# Side-chain replacements in a minibinder against a rosid DUF4219 domain-containing protein

Target, a DUF4219 domain-containing protein from rosids (possibly a single domain of it): MEGESSNGTITPPIFDGVNYKVWAVRMEIHLKAYDLWEAVEQDYEVPALGDNPTMVQIKTHKEKVTRKAKAMNCLFSAVSPSILSRIMQKKSAAEIWKYLEKEYKGNAKLDNMQVMNLFREFETQRMKESETAKEYADRLLDIANKVALFWTMKTVEAIEP

Starting design, a 94-residue minibinder: SLEKEVEEGIKELKKIKKELKKELKKLKKKLKKEGDSEEIKEKIDLINIVLSMIDIFSEQLDIAIKNGEDPAELLMKIDFQEKLYKRILKIAKN

Predicted complex (target, then binder):
Amino acid sequence: MEGESSNGTITPPIFDGVNYKVWAVRMEIHLKAYDLWEAVEQDYEVPALGDNPTMVQIKTHKEKVTRKAKAMNCLFSAVSPSILSRIMQKKSAAEIWKYLEKEYKGNAKLDNMQVMNLFREFETQRMKESETAKEYADRLLDIANKVALFWTMKTVEAIEP
Amino acid sequence: SLEKEVEEGIKELKKIKKELKKELKKLKKKLKKEGDSEEIKEKIDLINIVLSMIDIFSEQLDIAIKNGEDPAELLMKIDFQEKLYKRILKIAKN
Repeated sequence: MEGESSNGTITPPIFDGVNYKVWAVRMEIHLKAYDLWEAVEQDYEVPALGDNPTMVQIKTHKEKVTRKAKAMNCLFSAVSPSILSRIMQKKSAAEIWKYLEKEYKGNAKLDNMQVMNLFREFETQRMKESETAKEYADRLLDIANKVALFWTMKTVEAIEP
Repeated sequence: SLEKEVEEGIKELKKIKKELKKELKKLKKKLKKEGDSEEIKEKIDLINIVLSMIDIFSEQLDIAIKNGEDPAELLMKIDFQEKLYKRILKIAKN
């Protein structure tokens, strides 16, 4: 499936400007899984190799330089095109991350809109003529599970069929 | 007050739980009397799911209250859960 030879090419979660909190948690985990989080968490400098570097020093230098580039590319791949246009001029993965956090973190108004849309969806559900009572109830429970994600409450479907 | 409204919502959830248990007994008797009905079994399963949901939500609600969660947020959660449980109860009664 993925671009299996590179960390930045494997299907990161895509942020389109909505539900930053959930995206950020998933994205941090993704970056950690591919050993890229260090380059995002801190905008570390990669100093030039000194005189007479060891093989370990050379390898470590290359890894740190590559990690910064891969982290930046991964974040470019993890956003919608409209957001990409806003971040493509940033000079590091750390700057991109801080920008997204500043612009989108704590936007309770967007989270409330998503929950209110789910409430509206719930209120408009009616049992279809071709649908059993169980199928209708399952659709209502599916909506409730989505609401629970915003409230971090336990969902019933994780327990039993 | 919002705190009083939260308490009233909790009482309503307990009332709905009692009504669900009453309907569960009715459906179990109906199943024995009318034999093996898939429709009645499905309704019994739905009620058991919702009873479990009420217990889980009530526990989480108690924790949220002790942690000082905003009563307005609590009311919003209670109102949605109440509407969900009432609609499932209506499905089970029909």

The binder's second and third helices lie against a largely helical site on the target. Its nonpolar surface includes Phe119, Phe122, Leu140, Ala144, Val147 and Trp151, with charged Glu123 and Lys154 nearby. Throughout, residues numbered above 100 are the target's, and all others are the binder's.

All structures and binding outcomes here are computed, and none has been measured. Each step makes two replacements in the running best, initially the starting design, and is compared with it.

## The nonpolar surface and its borders

Step 1 combines Ile47→Ala with Lys77→Phe. Ile47 has no steady target contact, while Lys77 lies against Trp151 and Met153. The pair is predicted to be neutral and is not kept. Phe77 packs against Val147 and Trp151, and Met53 and Phe57 reach Ala144, but Leu84 loses Leu140 and Ala144. These gains and losses may cancel, or Ala47 may offset a benefit.

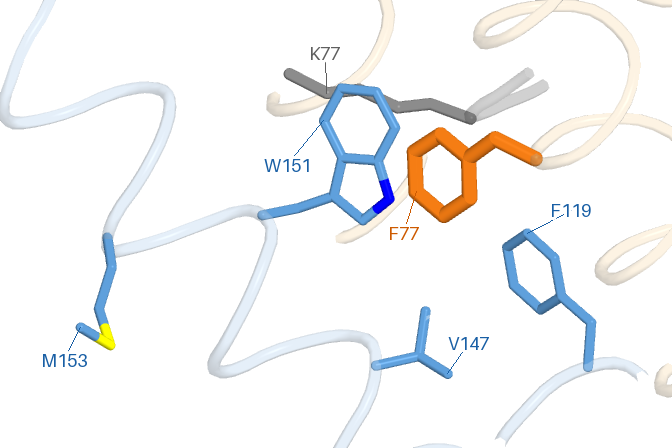
Lys77→Phe beside target Phe119, Val147, Trp151 and Met153, with the old side chain gray, the new one orange and target residues blue. These views use one predicted model apiece and draw its polar contacts as dashes; the text counts only contacts that most of the models share.

Step 2 makes Leu13→Ile, away from the interface, and Met53→Gln, where methionine rests on Leu141 and Val156. The score is essentially unchanged, and the starting design stays. Gln53 only grazes Leu141 and Asn145, which suggests that the methionine's packing contributes little at this stage.

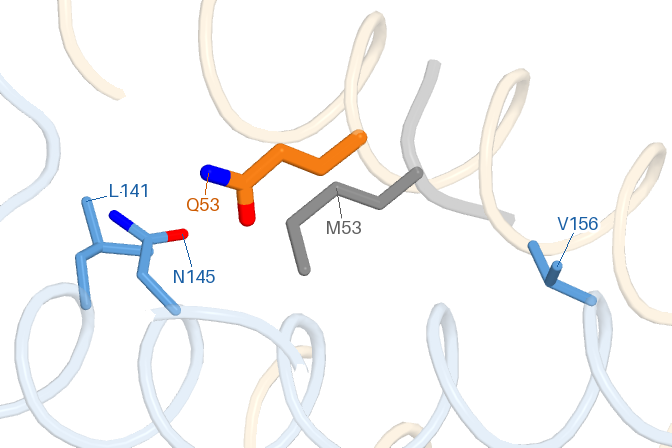
Met53→Gln with target Leu141, Asn145 and Val156.

Step 3 introduces Met76→Tyr and Lys83→Tyr. Met76 touches Phe119, and Lys83 forms a salt bridge with Glu123. The variant is expected to be a much weaker binder and is dropped. It has no reliable modelled pose, so the cause is uncertain, but tyrosine cannot supply the lost positive charge and two rigid rings may be hard to accommodate.

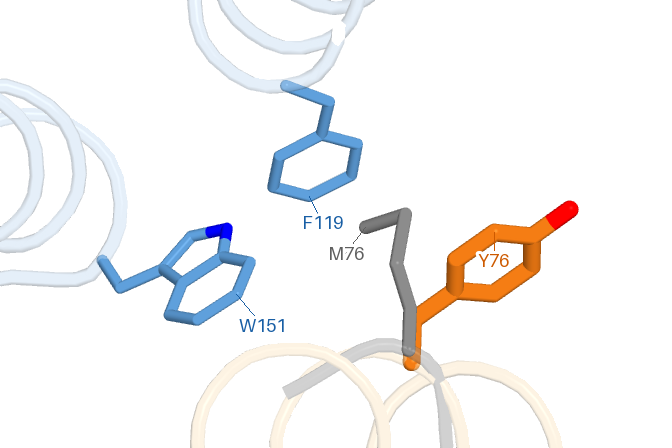
Met76→Tyr near target Phe119 and Trp151, with the variant laid onto the earlier design's pose.

Step 4 pairs Asp70→Glu, in a loop without steady target contact, with Lys77→Phe, again replacing the lysine on Trp151 and Met153. This design is superior by the score and becomes the running best. Phe77 meets Val147 and Trp151, Met53 gains Ala144, and Phe57 gains Ala144 and Ala148, while Leu84 loses some packing. An aromatic ring plausibly suits this nonpolar patch better than a charged chain. Yet step 1 shows the same changes without a gain, and Glu70 makes no steady contact, so the interface does not explain the difference.

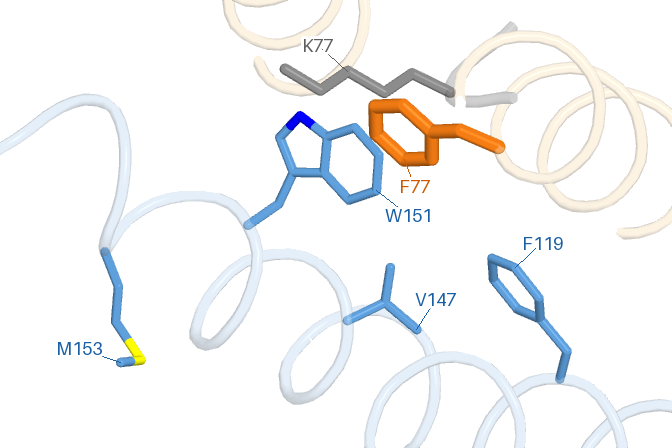
Lys77→Phe among target Phe119, Val147, Trp151 and Met153.

## The polar edges and the binder's outer positions

In step 5, Glu69→Leu replaces a salt-bridge partner of Lys154, and Lys83→Phe replaces a lysine that lies on Phe122 and pairs with Glu123. The replacements are predicted to be strongly deleterious and are discarded. No dependable pose emerges. Neither new side chain can form a salt bridge, a likely cost that cannot be divided between them.

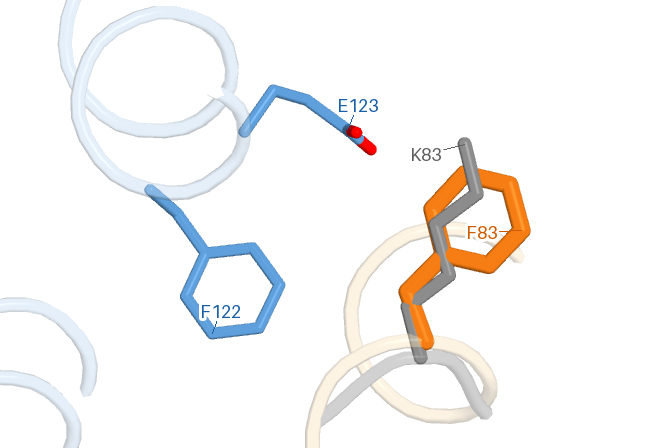
Lys83→Phe by target Phe122 and Glu123, with the variant laid onto the earlier design's pose.

Step 6 tests Phe57→Trp with Arg87→Tyr. Phe57 covers Ala144 and Ala148; Arg87 packs against Phe122 and Leu140 and hydrogen-bonds to the backbone of Phe122 and Gln125. The variant ranks far worse and is set aside. Its placement is uncertain, but tryptophan may crowd the alanines, and tyrosine is unlikely to reproduce arginine's hydrogen bonds.

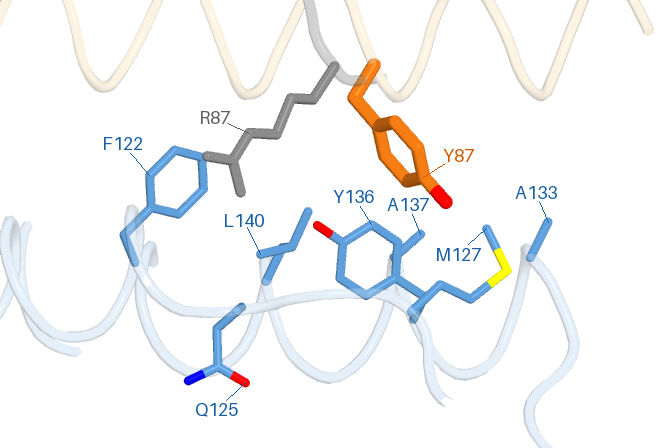
Arg87→Tyr with target residues including Phe122, Gln125, Tyr136 and Leu140.

Step 7 makes Glu3→Ile in the first helix and Pro71→Asn at the start of the third. Neither original residue steadily touches the target. The pair is expected to enhance affinity and is carried forward as the running best. The new residues make no steady contact either, although Met53 gains Asn145 and Arg87 loses its bond to the Phe122 backbone. The contacts offer no clear explanation; an indirect effect on the binder's fold is possible.

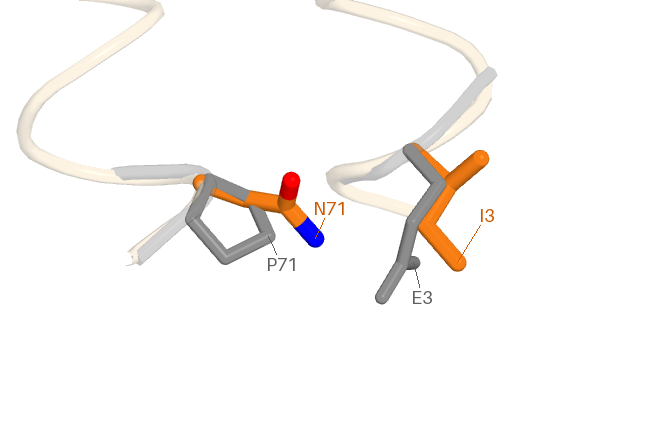
Glu3→Ile and Pro71→Asn, with the old binder laid onto the new pose and no target residue close enough to draw.

Step 8 combines Asn67→Glu, at a residue that brushes Thr155, with Lys83→Met, at the partner of Phe122 and Glu123. The result is far inferior by the score and is not retained. Glu67 just reaches Ile159. Met83 still packs against both of the lysine's neighbours but forms no salt bridge, and contacts elsewhere rearrange, with Phe77 leaving Phe119. Because methionine resembles lysine in shape, the missing charge is a plausible cause.

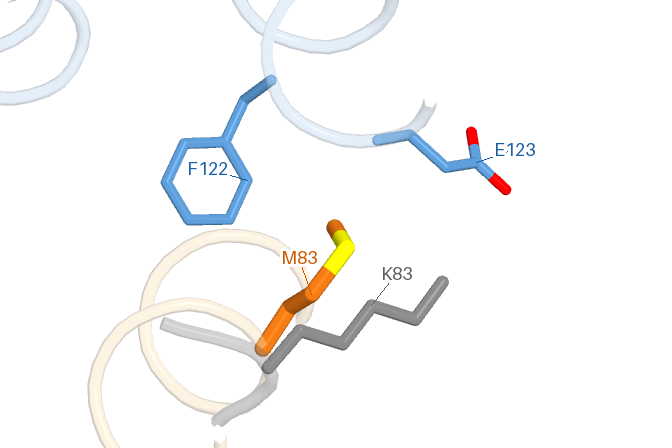
Lys83→Met against target Phe122 and Glu123.

## The central patch around Phe119, Ala144 and Trp151

Step 9 introduces Glu42→Tyr and Phe77→His. Glu42 lightly touches Lys134, while Phe77 now spans Phe119 and Trp151. Affinity is expected to be sharply reduced, so the running best stands. Tyr42 packs against Lys134, but His77 keeps only Trp151, and the second helix loses contacts with Ala144, Asn145 and the Ala148 backbone. A smaller, more polar ring probably fills this patch less well.

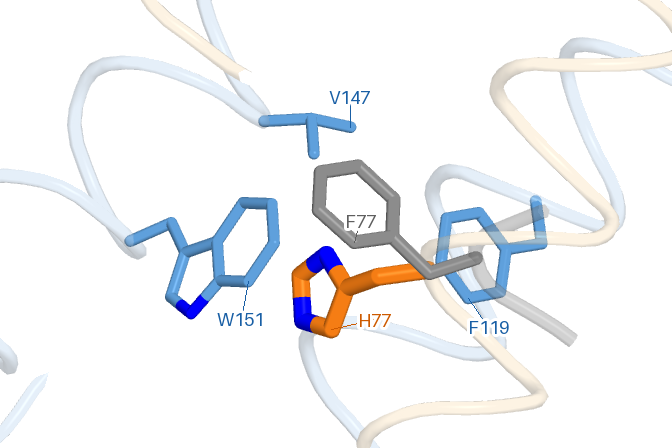
Phe77→His near target Phe119, Val147 and Trp151.

Step 10 applies Met53→Trp, where methionine meets Ala144 and Asn145, and Phe77→Glu, between Phe119 and Trp151. A much weaker binder is predicted, and both replacements are dropped. The model finds no convincing pose. A carboxylate among aromatic rings is probably costly, and tryptophan may also be too bulky at position 53.

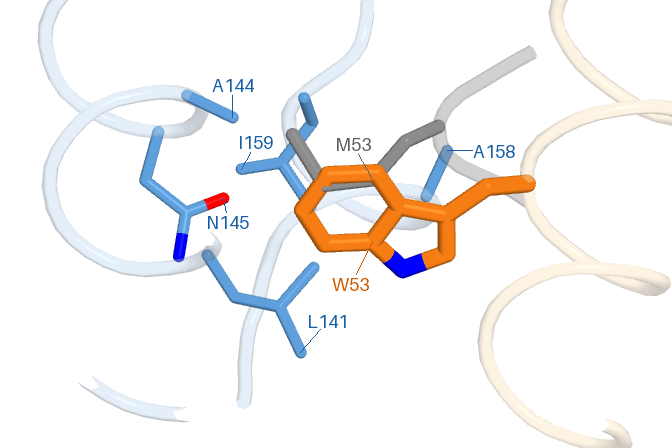
Met53→Trp with target residues including Leu141, Ala144 and Asn145.

Step 11 pairs Glu5→Ala, off the interface, with Phe77→Lys, which returns the original residue to the position touching Phe119 and Trp151. The design ranks far worse and is not kept. Lys77 holds Trp151 but not Phe119, and the binder shifts, with Met53 and Phe57 leaving Ala144. The phenyl ring may therefore help seat the neighbouring helix as well as making its own contacts.

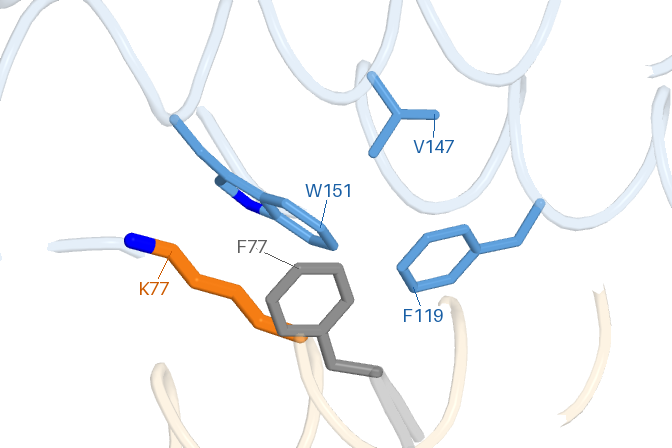
Phe77→Lys beside target Phe119, Val147 and Trp151.

Step 12 makes Glu42→Gln, marginally in contact with Lys134, and Phe80→Trp, where phenylalanine is surrounded by Phe119, Phe122, Ala144 and Val147. The predicted effect is severely deleterious, and the pair is discarded. Without a trustworthy pose the reason is tentative, but so enclosed a position may have no room for an indole ring.

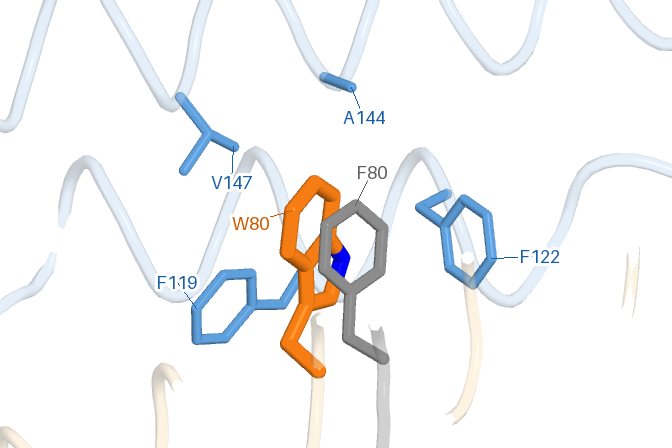
Phe80→Trp among target Phe119, Phe122, Ala144 and Val147.

## Contacts along the second and third helices

Step 13 makes two conservative replacements, Phe57→Tyr and Arg87→Lys. Phe57 covers Ala144, Val147 and Ala148. Arg87 lies on Phe122 and Leu140, near the like-charged Arg126, and hydrogen-bonds to Tyr136 and the Gln125 backbone. By the score the variant is far inferior, and it is set aside. Tyr57 bonds to the Ala144 backbone but packs only against Ala148. Lys87 keeps the arginine's packing without its hydrogen bonds, suggesting that positive charge alone is insufficient, although either replacement could be responsible.

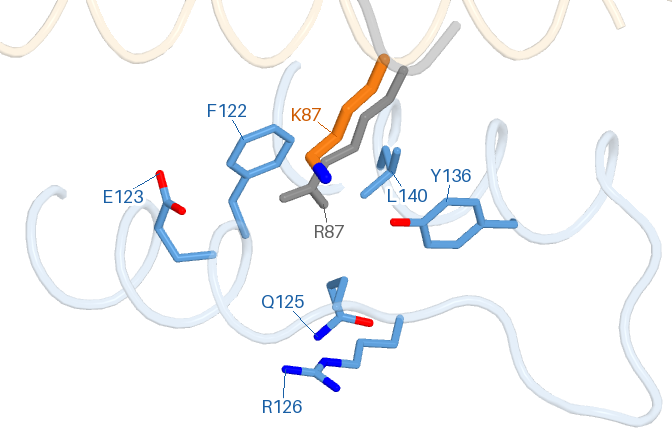
Arg87→Lys with target residues including Phe122, Gln125, Tyr136 and Leu140.

Step 14 combines Leu84→Ile with Arg87→Tyr. Both original residues contact Phe122 and Leu140, and the arginine also bonds to Gln125 and Tyr136. The pair is expected to reduce affinity greatly and is dropped. No pose is well defined. Loss of the arginine's hydrogen bonds would fit steps 6 and 13, though β-branched isoleucine may also pack poorly here.

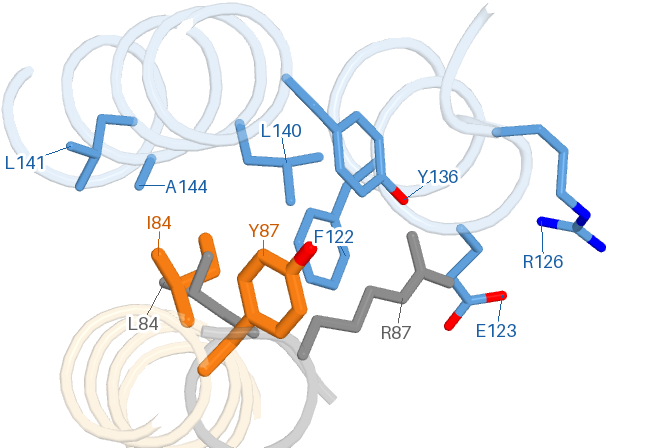
Leu84→Ile and Arg87→Tyr with target residues including Phe122, Tyr136 and Leu140.

Step 15 tests Phe77→Lys, at the contact with Phe119 and Trp151, alongside Ala92→Val, which lies clear of the target. The variant ranks far worse, leaving the running best in place. As in step 11, Lys77 touches only Trp151, the binder moves, and Met53 and Phe57 lose Ala144. The same pattern with two different non-contacting partners points to position 77 as the likely cause.

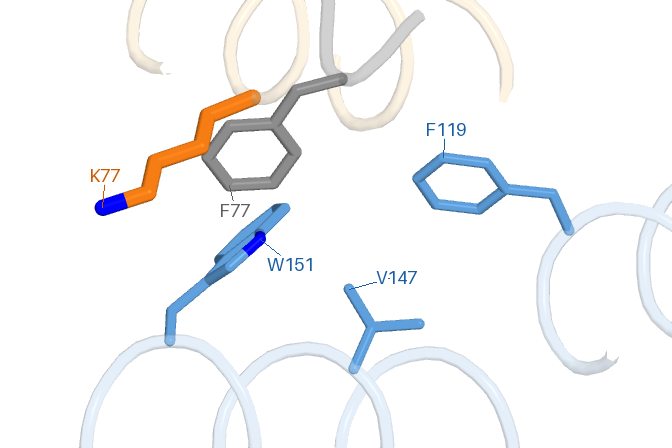
Phe77→Lys with target Phe119, Val147 and Trp151.

Step 16 introduces Met53→Gln and Glu73→Ala. Met53 rests on Ala144 and Asn145, while Glu73 hydrogen-bonds to Asn112 and forms a salt bridge with Lys154. This design is expected to bind much more weakly and is not retained. Its pose is unresolved. The tolerance of Gln53 in step 2 casts suspicion on Ala73, but Met53 has changed partners since then and may now matter more.

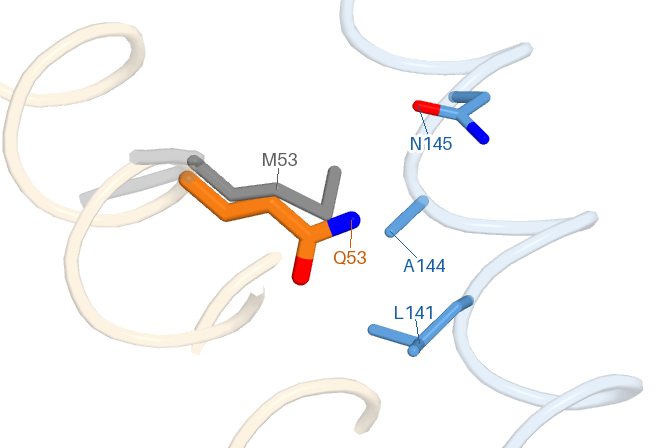
Met53→Gln near target Leu141, Ala144 and Asn145, with the variant laid onto the earlier design's pose.

Step 17 pairs Phe57→Trp, over Ala144, Val147 and Ala148, with Lys83→Tyr, beside Phe122 and Glu123. The combination is predicted to be highly deleterious and is discarded. The model cannot place it reliably. Both replacements appear in earlier low-ranking variants, consistent with crowding at position 57, a lost salt bridge at position 83, or both.

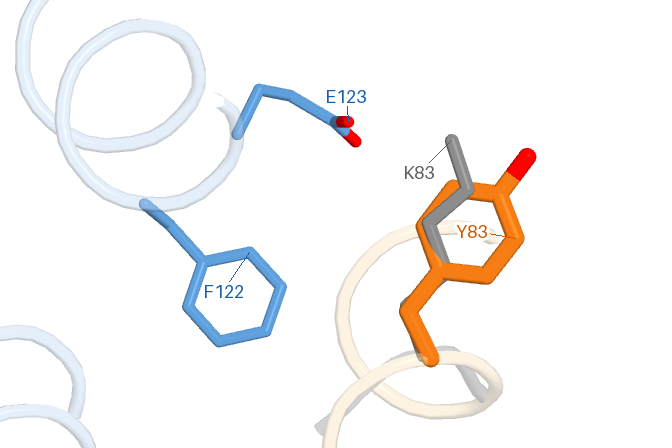
Lys83→Tyr by target Phe122 and Glu123, with the variant laid onto the earlier design's pose.

Step 18 makes Ile56→Thr, at a residue that skims Ala148, and Phe57→Met, again over Ala144, Val147 and Ala148. The variant is far inferior by the score and is dropped. Thr56 has no steady contact, Met57 keeps only Ala148, and the pose shifts, separating Phe77 from Phe119. A flexible chain probably covers this surface less well than a flat ring.

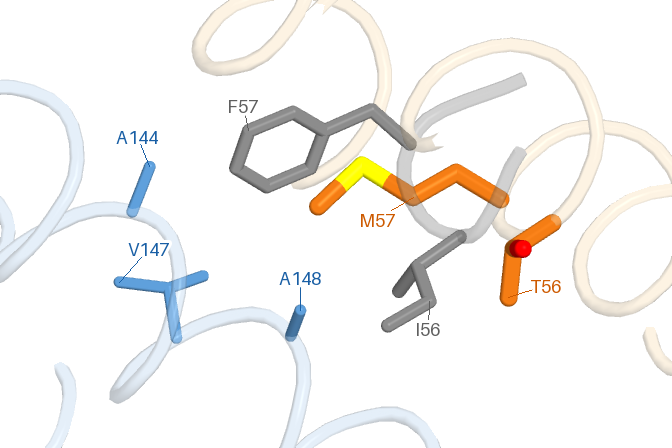
Ile56→Thr and Phe57→Met with target Ala144, Val147 and Ala148.

## The resulting design and what the site favors

The best design overall is that of step 7, carrying Glu3→Ile, Asp70→Glu, Pro71→Asn and Lys77→Phe. It ranks far better than the start, and its interface is predicted with confidence.

Final design: SLIKEVEEGIKELKKIKKELKKELKKLKKKLKKEGDSEEIKEKIDLINIVLSMIDIFSEQLDIAIKNGEENAELLMFIDFQEKLYKRILKIAKN

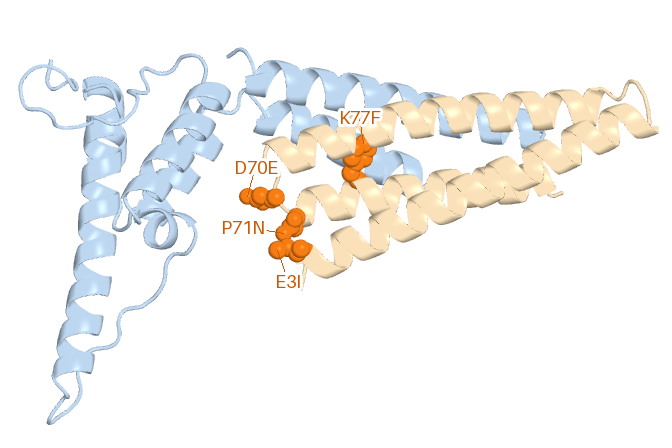
The whole final complex, with the target pale blue, the binder pale orange and side chains that differ from the start as orange spheres.

Because replacements come in pairs, preferences at individual positions are inferences. The predictions favor a nonpolar centre built on three binder phenylalanines: Phe57 over Ala144, Val147 and Ala148, Phe77 between Phe119 and Trp151, and Phe80 against Phe119, Phe122, Ala144 and Val147. Met53, Met76 and Leu84 surround them, and Leu46, Ile88 and Ile91 extend the packing to Ala137, although these last three are untested.

At the edges, the predictions favor specific polar partners: Lys83 for Glu123, Arg87 for Tyr136 and the Gln125 backbone, and the acidic Glu69 and Glu73 for Lys154. Gln60, also untested, hydrogen-bonds to Thr152 and the Ala148 backbone.

They disfavor tryptophan at positions 53, 57 and 80, tyrosine or methionine at 57, polar or charged side chains at 77, uncharged ones at 83, and lysine or tyrosine at 87. Positions outside the interface merit exploration, but the modelled site favors closely fitted phenyl rings bordered by intact salt bridges and hydrogen bonds.